The target was phosphoglycerate mutase from Flavobacterium.

Target sequence: MKQIYLIFSLFLITSLYSQEATTTIYLIRHAEKADNSKDPELSAAGTTRAQKWAKYFKAKPIDYFFVTQYQITALTAWPIAEAQDKHLFETYDPTLPLMGLANKYRGKTLLITGHSNTIPAAINELLGSEVYTDIPETEFGNLYIITITGAKISHTRIKP

Starting minibinder sequence: MSSEERRRVDELFEEISKELEERVGENIERLSDSERLRIAFEVLEPHLKGLSEKIKDRIYIRFQLVLPGFKVITVKELRRRLR

Predicted complex (target, then binder):
Amino acid sequence: MKQIYLIFSLFLITSLYSQEATTTIYLIRHAEKADNSKDPELSAAGTTRAQKWAKYFKAKPIDYFFVTQYQITALTAWPIAEAQDKHLFETYDPTLPLMGLANKYRGKTLLITGHSNTIPAAINELLGSEVYTDIPETEFGNLYIITITGAKISHTRIKP
Amino acid sequence: MSSEERRRVDELFEEISKELEERVGENIERLSDSERLRIAFEVLEPHLKGLSEKIKDRIYIRFQLVLPGFKVITVKELRRRLR
């Protein structure tokens, strides 16, 4: 009886260590807007950029897509989601900690399409320091890549 | 998309939203997924018939973002069923 519980406990412990999951979060700013209206469309340049994102992510599977209430975030992500046959967008609250999403979707790959100020702010809160500045108004094409494995957080910014 | 097309999408989505609210009101939480799907298609089809795929896609996207009681179906599935 005691030996059986010990062996079972050892299997549970080793199973937990061997199955440590990595959560990957891709973050991008929405593409260029057509105008300064309340809920704008993508411009022609923004539409081209959304297609460029779809090409970039073609071989990088995404499990869940997160957008804001503004259509330009969904329109930016739409060609990516369509190319991967993934068509369910989740609305997220940019003021809430990224760790909340990471914990809910542990082991998954997420794409967050957001705004020039909220994306760097969310990453900085996750990191506990001011690593990234707000994205300049005219700057597009930055990709932030976050991975979380247990307590380890990695981060990088590229322009693919 | 032109400013005129955008205004058309805005007006159309507002009409669809009103009709959905009139059909379900406070009962959305009590409806099954299949009942929500049936009602969504009954409302969407007459409004979208004959419109361009671009305009339909904008309606489908907004449907997913703004009408959370009807998020049970994807844009691809809506497009397939409402061809």
């Amino acid at each position: 009886m005691k030996q059986i519980y010990l062996i079972f406990s050892l299997f549970l412990i080793t199973s937990l260590y061997s199955q440590e999951a990595t959560t990957t979060i891709y973050l991008i700013r929405h593409a260029e807007k057509a105008d300064n209206s309340k809920d704008p469309e993508l411009s022609a340049a923004g539409t081209t950029r959304a297609q460029k994102w779809a090409k970039y992510f073609k071989a990088k599977p995404i499990d869940y897509f997160f957008v804001t209430q503004y259509q330009i975030t969904a329109l930016t992500a739409w060609p990516i989601a369509e190319a991967q046959d993934k068509h369910l967008f989740e609305t997220y609250d940019p003021t809430l900690p990224l760790m909340g999403l990471a914990n809910k979707y542990r082991g998954k790959t997420l794409l967050i399409t957001g705004h020039s100020n909220t994306i760097p702010a969310a990453i900085n809160e996750l990191l506990g320091s001011e690593v990234y500045t707000d994205i300049p108004e005219t700057e597009f094409g930055n990709l932030y890549i976050i991975t979380i494995t247990g307590a380890k957080i990695s981060h990088t910014r590229i322009k693919p | 998309m032109s400013s005129e097309e955008r205004r058309r999408v805005d007006e159309l989505f507002e009409e669809i939203s009103k009709e959905l609210e009139e059909r379900v009101g406070e009962n959305i939480e009590r409806l099954s997924d299949s009942e929500r799907l049936r009602i969504a298609f009954e409302v969407l089809e007459p409004h979208l018939k004959g419109l361009s795929e671009k305009i339909k896609d904008r309606i489908y996207i907004r449907f997913q973002l703004v009408l959370p009681g009807f998020k049970v179906i994807t844009v691809k599935e809506l497009r397939r069923r409402l061809r």

Every structure and every change in binding described here was computed, not measured.

According to the model, the binder substitutions I61->H + T74->N likely diminished binding greatly. I61, in helix 3, had rested against target W78, and T74, in a loop, against target H87 and L88. The variant could not be placed reliably on the target. More polar side chains may have suited this packing poorly, though neither substitution was tested alone.

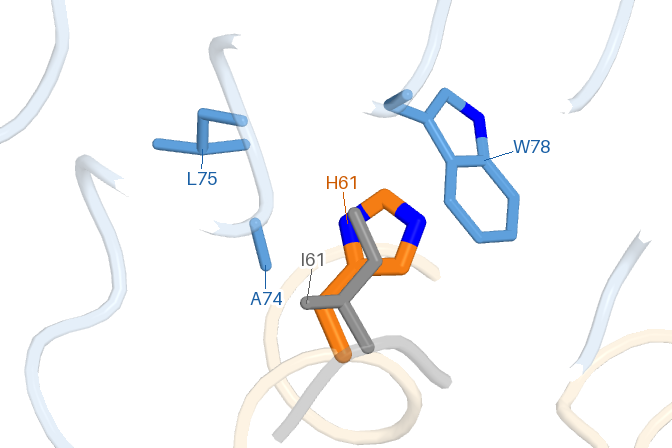
I61->H, with the old side chain in gray, the new one in orange, and target A74, L75 and W78 in blue. In every panel, a dashed line is a polar contact in that particular model; some don't hold up in repeat predictions, and the text doesn't count them.

Carrying E29->D, the binder was essentially unchanged in predicted binding. This loop position made no lasting target contact with either acidic side chain, so shortening it probably mattered little. The starting sequence remained the working design.

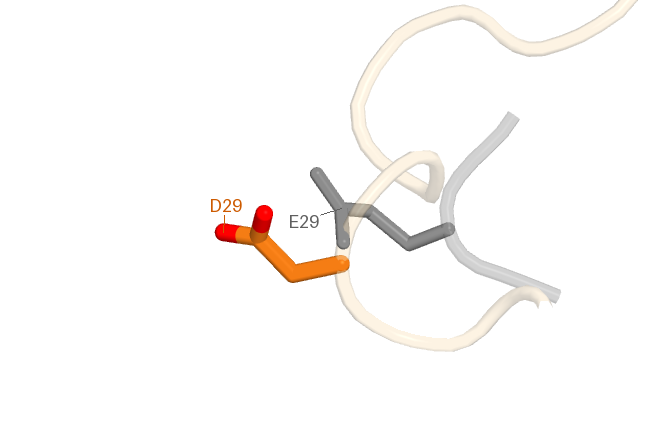
E29->D, with no target residue near enough to draw.

With R79->N, binding was predicted to be poorer. R79, in helix 4, had lain against target W78 and formed a salt bridge with target E82. Asparagine is shorter and uncharged, but the variant's placement was too uncertain to show what it did instead.

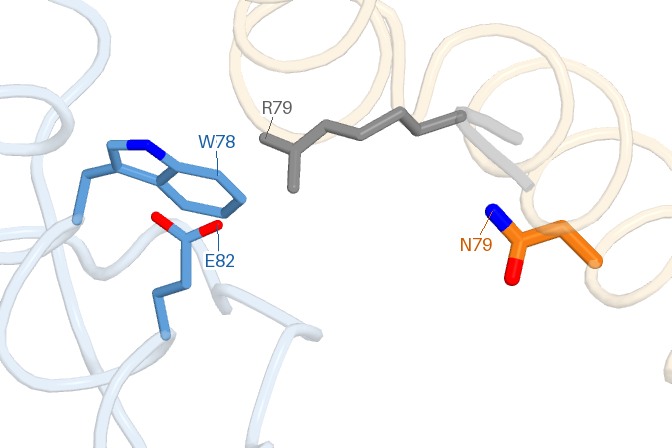
R79->N beside target W78 and E82, with the variant overlaid on the earlier design's pose.

As a result of Q64->L + V75->I, predicted affinity was neither clearly gained nor lost. Leucine gave up the hydrogen bonds from Q64, in helix 3, to the backbone of target H87 and F89. In helix 4, I75 kept valine's contact with target W78 and added a backbone-to-backbone hydrogen bond with target H87. The loss and gain may have offset each other, and neither substitution was kept.

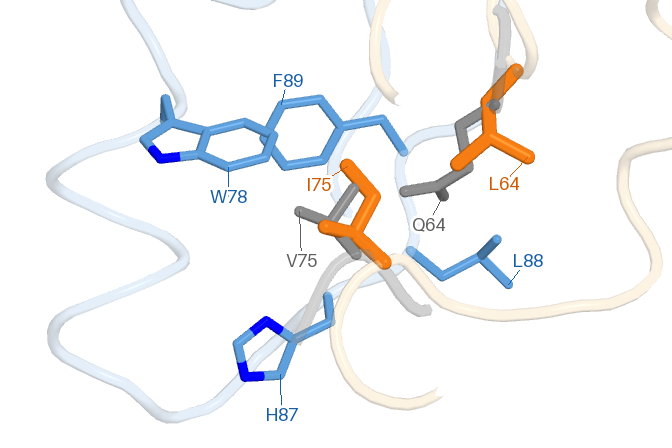
Q64->L + V75->I with target W78, H87, L88 and F89.

The model indicated that R6->Y + R58->Q likely weakened binding severely. R6, in helix 1, had formed a salt bridge with target D35, hydrogen-bonded to target S37 and the D39 backbone, and touched target P40. R58, in helix 3, had paired with target E41 and leaned on target L75. No dependable binding arrangement emerged, plausibly because two positive charges facing acidic residues were gone.

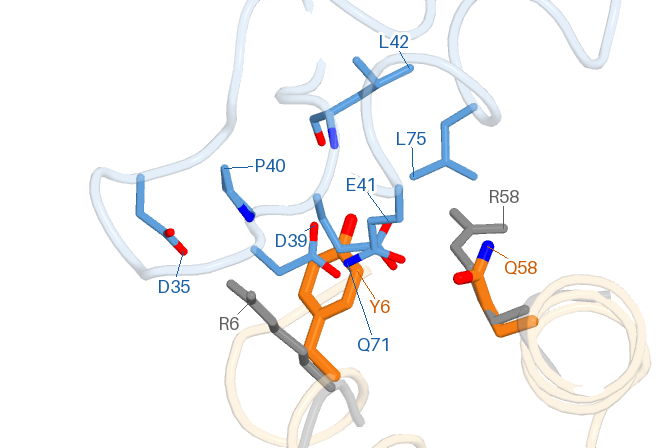
R6->Y + R58->Q overlaid on the earlier design's pose, with target residues including D35, D39, E41 and L75.

Carrying V66->N, the binder improved in predicted binding, and this variant became the working design. V66, in helix 3, had only grazed target Q69, and asparagine made no persistent contact. Nearby, packing against target H87 passed from binder T74 to V75. These small shifts did not clearly explain the gain.

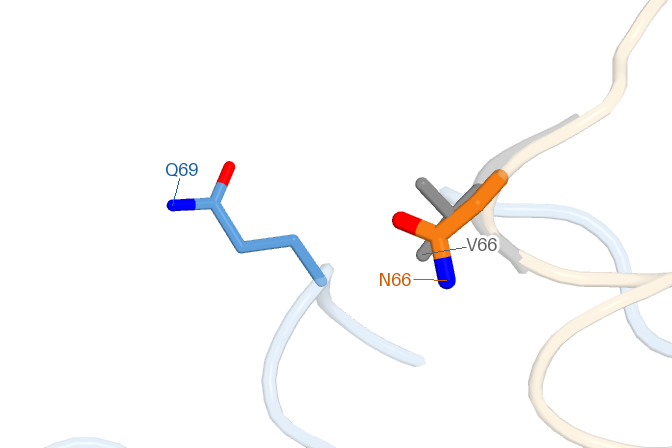
V66->N near target Q69.

With R58->F + V75->I, binding was expected to be far poorer. Binder R58 had engaged target E41 and L75, and V75 target W78 and H87, but the new contacts could not be established. Since V75->I had been tolerated in an earlier pair, suspicion fell on phenylalanine, which cannot form arginine's salt bridge.

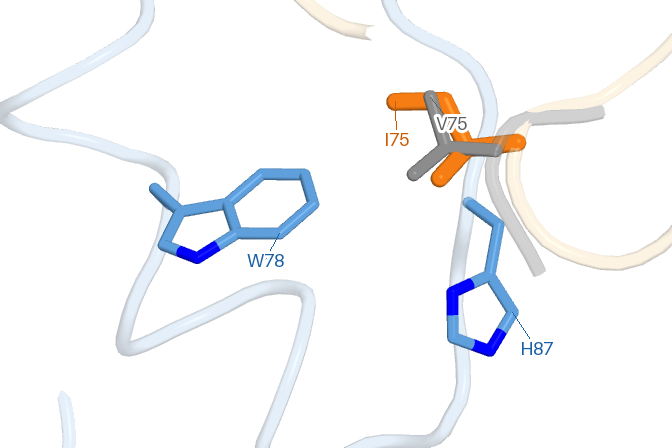
V75->I with target W78 and H87.

As a result of R58->D + Q64->S, much predicted affinity was lost, and the binder's position became uncertain. Aspartate put a negative charge where R58 had paired with target E41, which could cause repulsion. Binder Q64 had only brushed target H87, L88 and F89 in this working design, making position 58 the likelier cause.

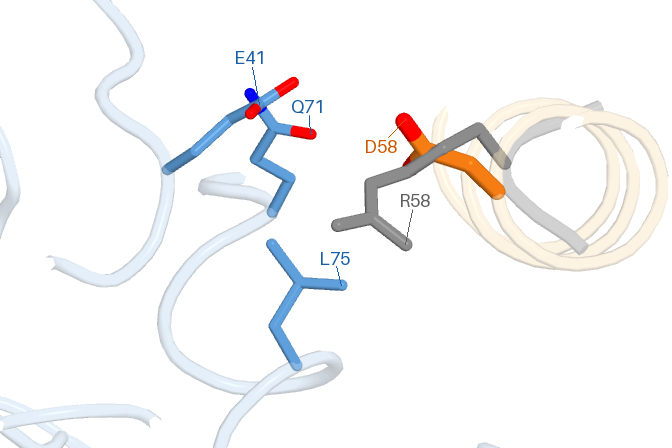
R58->D with target E41, Q71 and L75.

By the model's account, I61->F + L65->V likely reduced binding sharply. In helix 3, I61 had nestled against target L75 and W78, and L65 against target Q71. The variant had no trustworthy placement. Both replacements were hydrophobic, suggesting that size and shape also mattered at one or both positions.

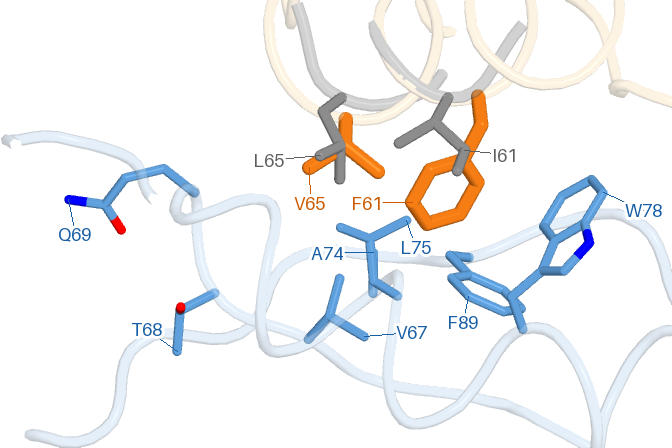
I61->F + L65->V with target residues including A74, L75, W78 and F89.

Carrying R79->H, the binder roughly matched the working design in predicted binding, and the substitution was not kept. The salt bridge to target E82 disappeared, as did packing of binder V75 against target W78 and binder K76 against target D85. In possible compensation, binder K71 met target L88 and binder D57 hydrogen-bonded to target W78, although it also approached the like-charged E82.

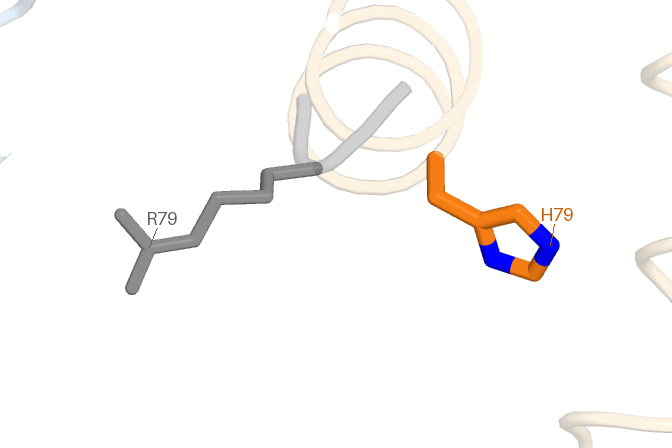
R79->H, with the old binder overlaid on the new pose and no target residue close enough to draw.

With L65->N alone, binding was predicted to be much poorer. Leucine had rested against target Q71, whereas the asparagine variant could not be positioned with confidence. Even a polar residue like glutamine offers carbon atoms for packing, and a shorter, polar partner probably covered them less well.

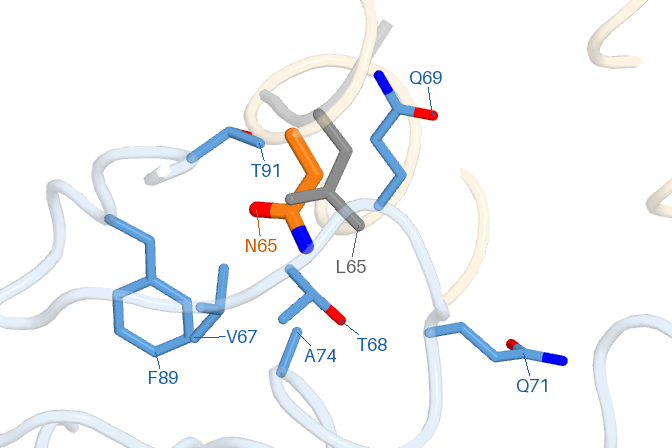
L65->N with target residues including V67, Q71, A74 and F89.

As a result of F63->I + T74->D, predicted affinity was gained, and both substitutions entered the working design. Neither position 63 in helix 3 nor position 74 in the loop held a stable target contact before or after. Binder D57 gained a hydrogen bond to target W78, so the benefit may have been indirect, and it could not be assigned to either substitution.

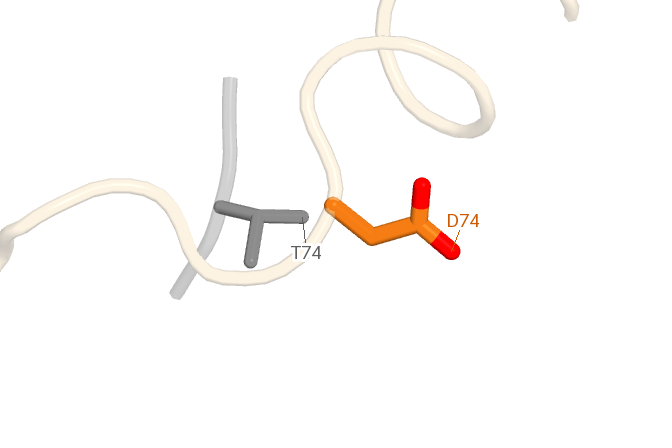
T74->D, with no target residue within drawing distance.

The model suggested that L65->N + R79->Q likely diminished binding greatly. Binder L65 had contacted target Q71 and A74, and R79 had paired with target E82. The variant's contacts were unresolved. Because L65->N had already been very damaging alone, this result said little about glutamine at position 79.

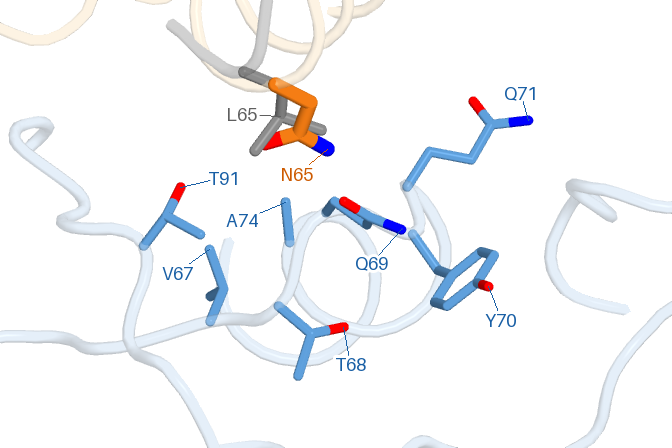
L65->N with target residues including Q69, Y70, Q71 and A74.

Carrying Q64->W, the binder was impaired in predicted binding relative to the working design. Glutamine's hydrogen bonds to the backbone of target H87 and F89 gave way to packing against target V67, F89, E90 and T91. Binder K71 gained a hydrogen bond to target T91, but binder L65 lost touch with target A74. Leucine had shed the same hydrogen bonds without clear cost, albeit alongside V75->I, so tryptophan's bulk may have been the problem.

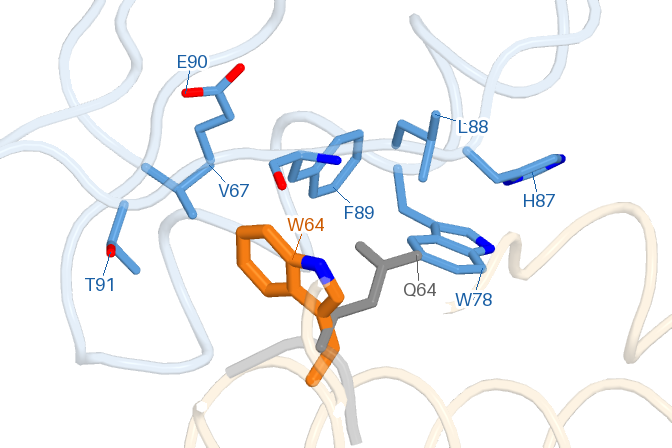
Q64->W with target residues including V67, H87, F89, E90 and T91.

With Y60->L + I73->Q, binding was expected to be far weaker. Position 60, in helix 3, lost its faint contact with target W78, while loop position 73 still skimmed target L88. Binder V72 gained contact with that leucine, but hydrogen bonds from binder R6, D57 and Q64 to target D39, W78 and H87, respectively, vanished. The pair may therefore have disturbed how the whole binder sat.

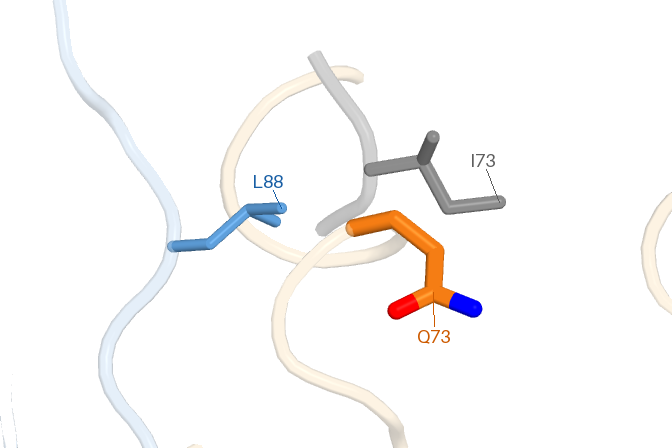
I73->Q near target L88.

As a result of L37->K + V75->I, a great deal of predicted affinity was gained, and this variant became the working design. Position 37, in helix 2, had no steady partner on the target either way, and I75 touched target W78 and H87 as valine had. Binder Y60, however, now lay against both rings and hydrogen-bonded to the target H87 backbone, while binder D57 and Q64 lost their bonds to target W78 and H87, respectively. A better-seated tyrosine could explain the gain, though neither substitution was isolated.

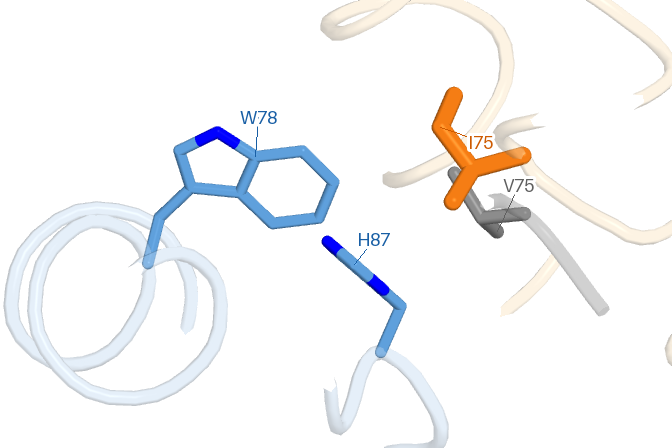
V75->I beside target W78 and H87.

According to the model, R79->N likely weakened binding greatly in this working design, and it was not kept. Asparagine lost the salt bridge to target E82 and found no replacement, while binder K71 gained contact with target L88. Histidine had lost the same bridge with little effect, so the lost charge was probably only part of the explanation.

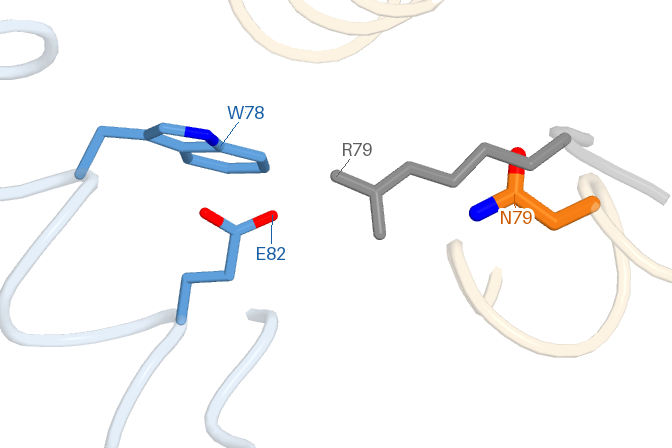
R79->N with target W78 and E82.

The best design overall carried L37->K + F63->I + V66->N + T74->D + V75->I. It was predicted to bind far better than the starting design, and its interface was modelled with confidence.

Final sequence: MSSEERRRVDELFEEISKELEERVGENIERLSDSERKRIAFEVLEPHLKGLSEKIKDRIYIRIQLNLPGFKVIDIKELRRRLR

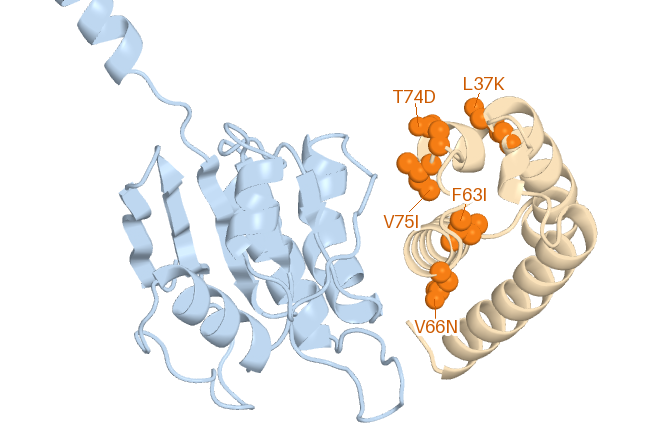
The final complex, with the target in pale blue, the binder in pale orange and side chains that differ from the start as orange spheres.

The predictions favored a binder that covered target W78 and its surroundings with well-fitted hydrophobic side chains. Binder Y60, I61 and I75 gathered around that ring, joined by D57, with Y60 and I75 also reaching target H87. Binder L65 covered target Q71 and A74. Hydrogen-bond donors suited the target's loop backbone, where binder Y60 met H87, binder Q64 and K71 met F89, and binder R6 met D39. Long, positive side chains suited the acidic residues around this patch: binder R58, K71, K76 and R79 paired with target E41, E90, D85 and E82, respectively.

The predictions disfavored asparagine at binder positions 65 and 79 and tryptophan at 64. Replacing R6, R58, Y60, I61 or I73 also looked risky, although those positions were changed only in pairs. The favored route preserved the main hydrophobic contacts and salt bridges, with a conservative change at 75 and the other substitutions at positions that had little direct contact with the target.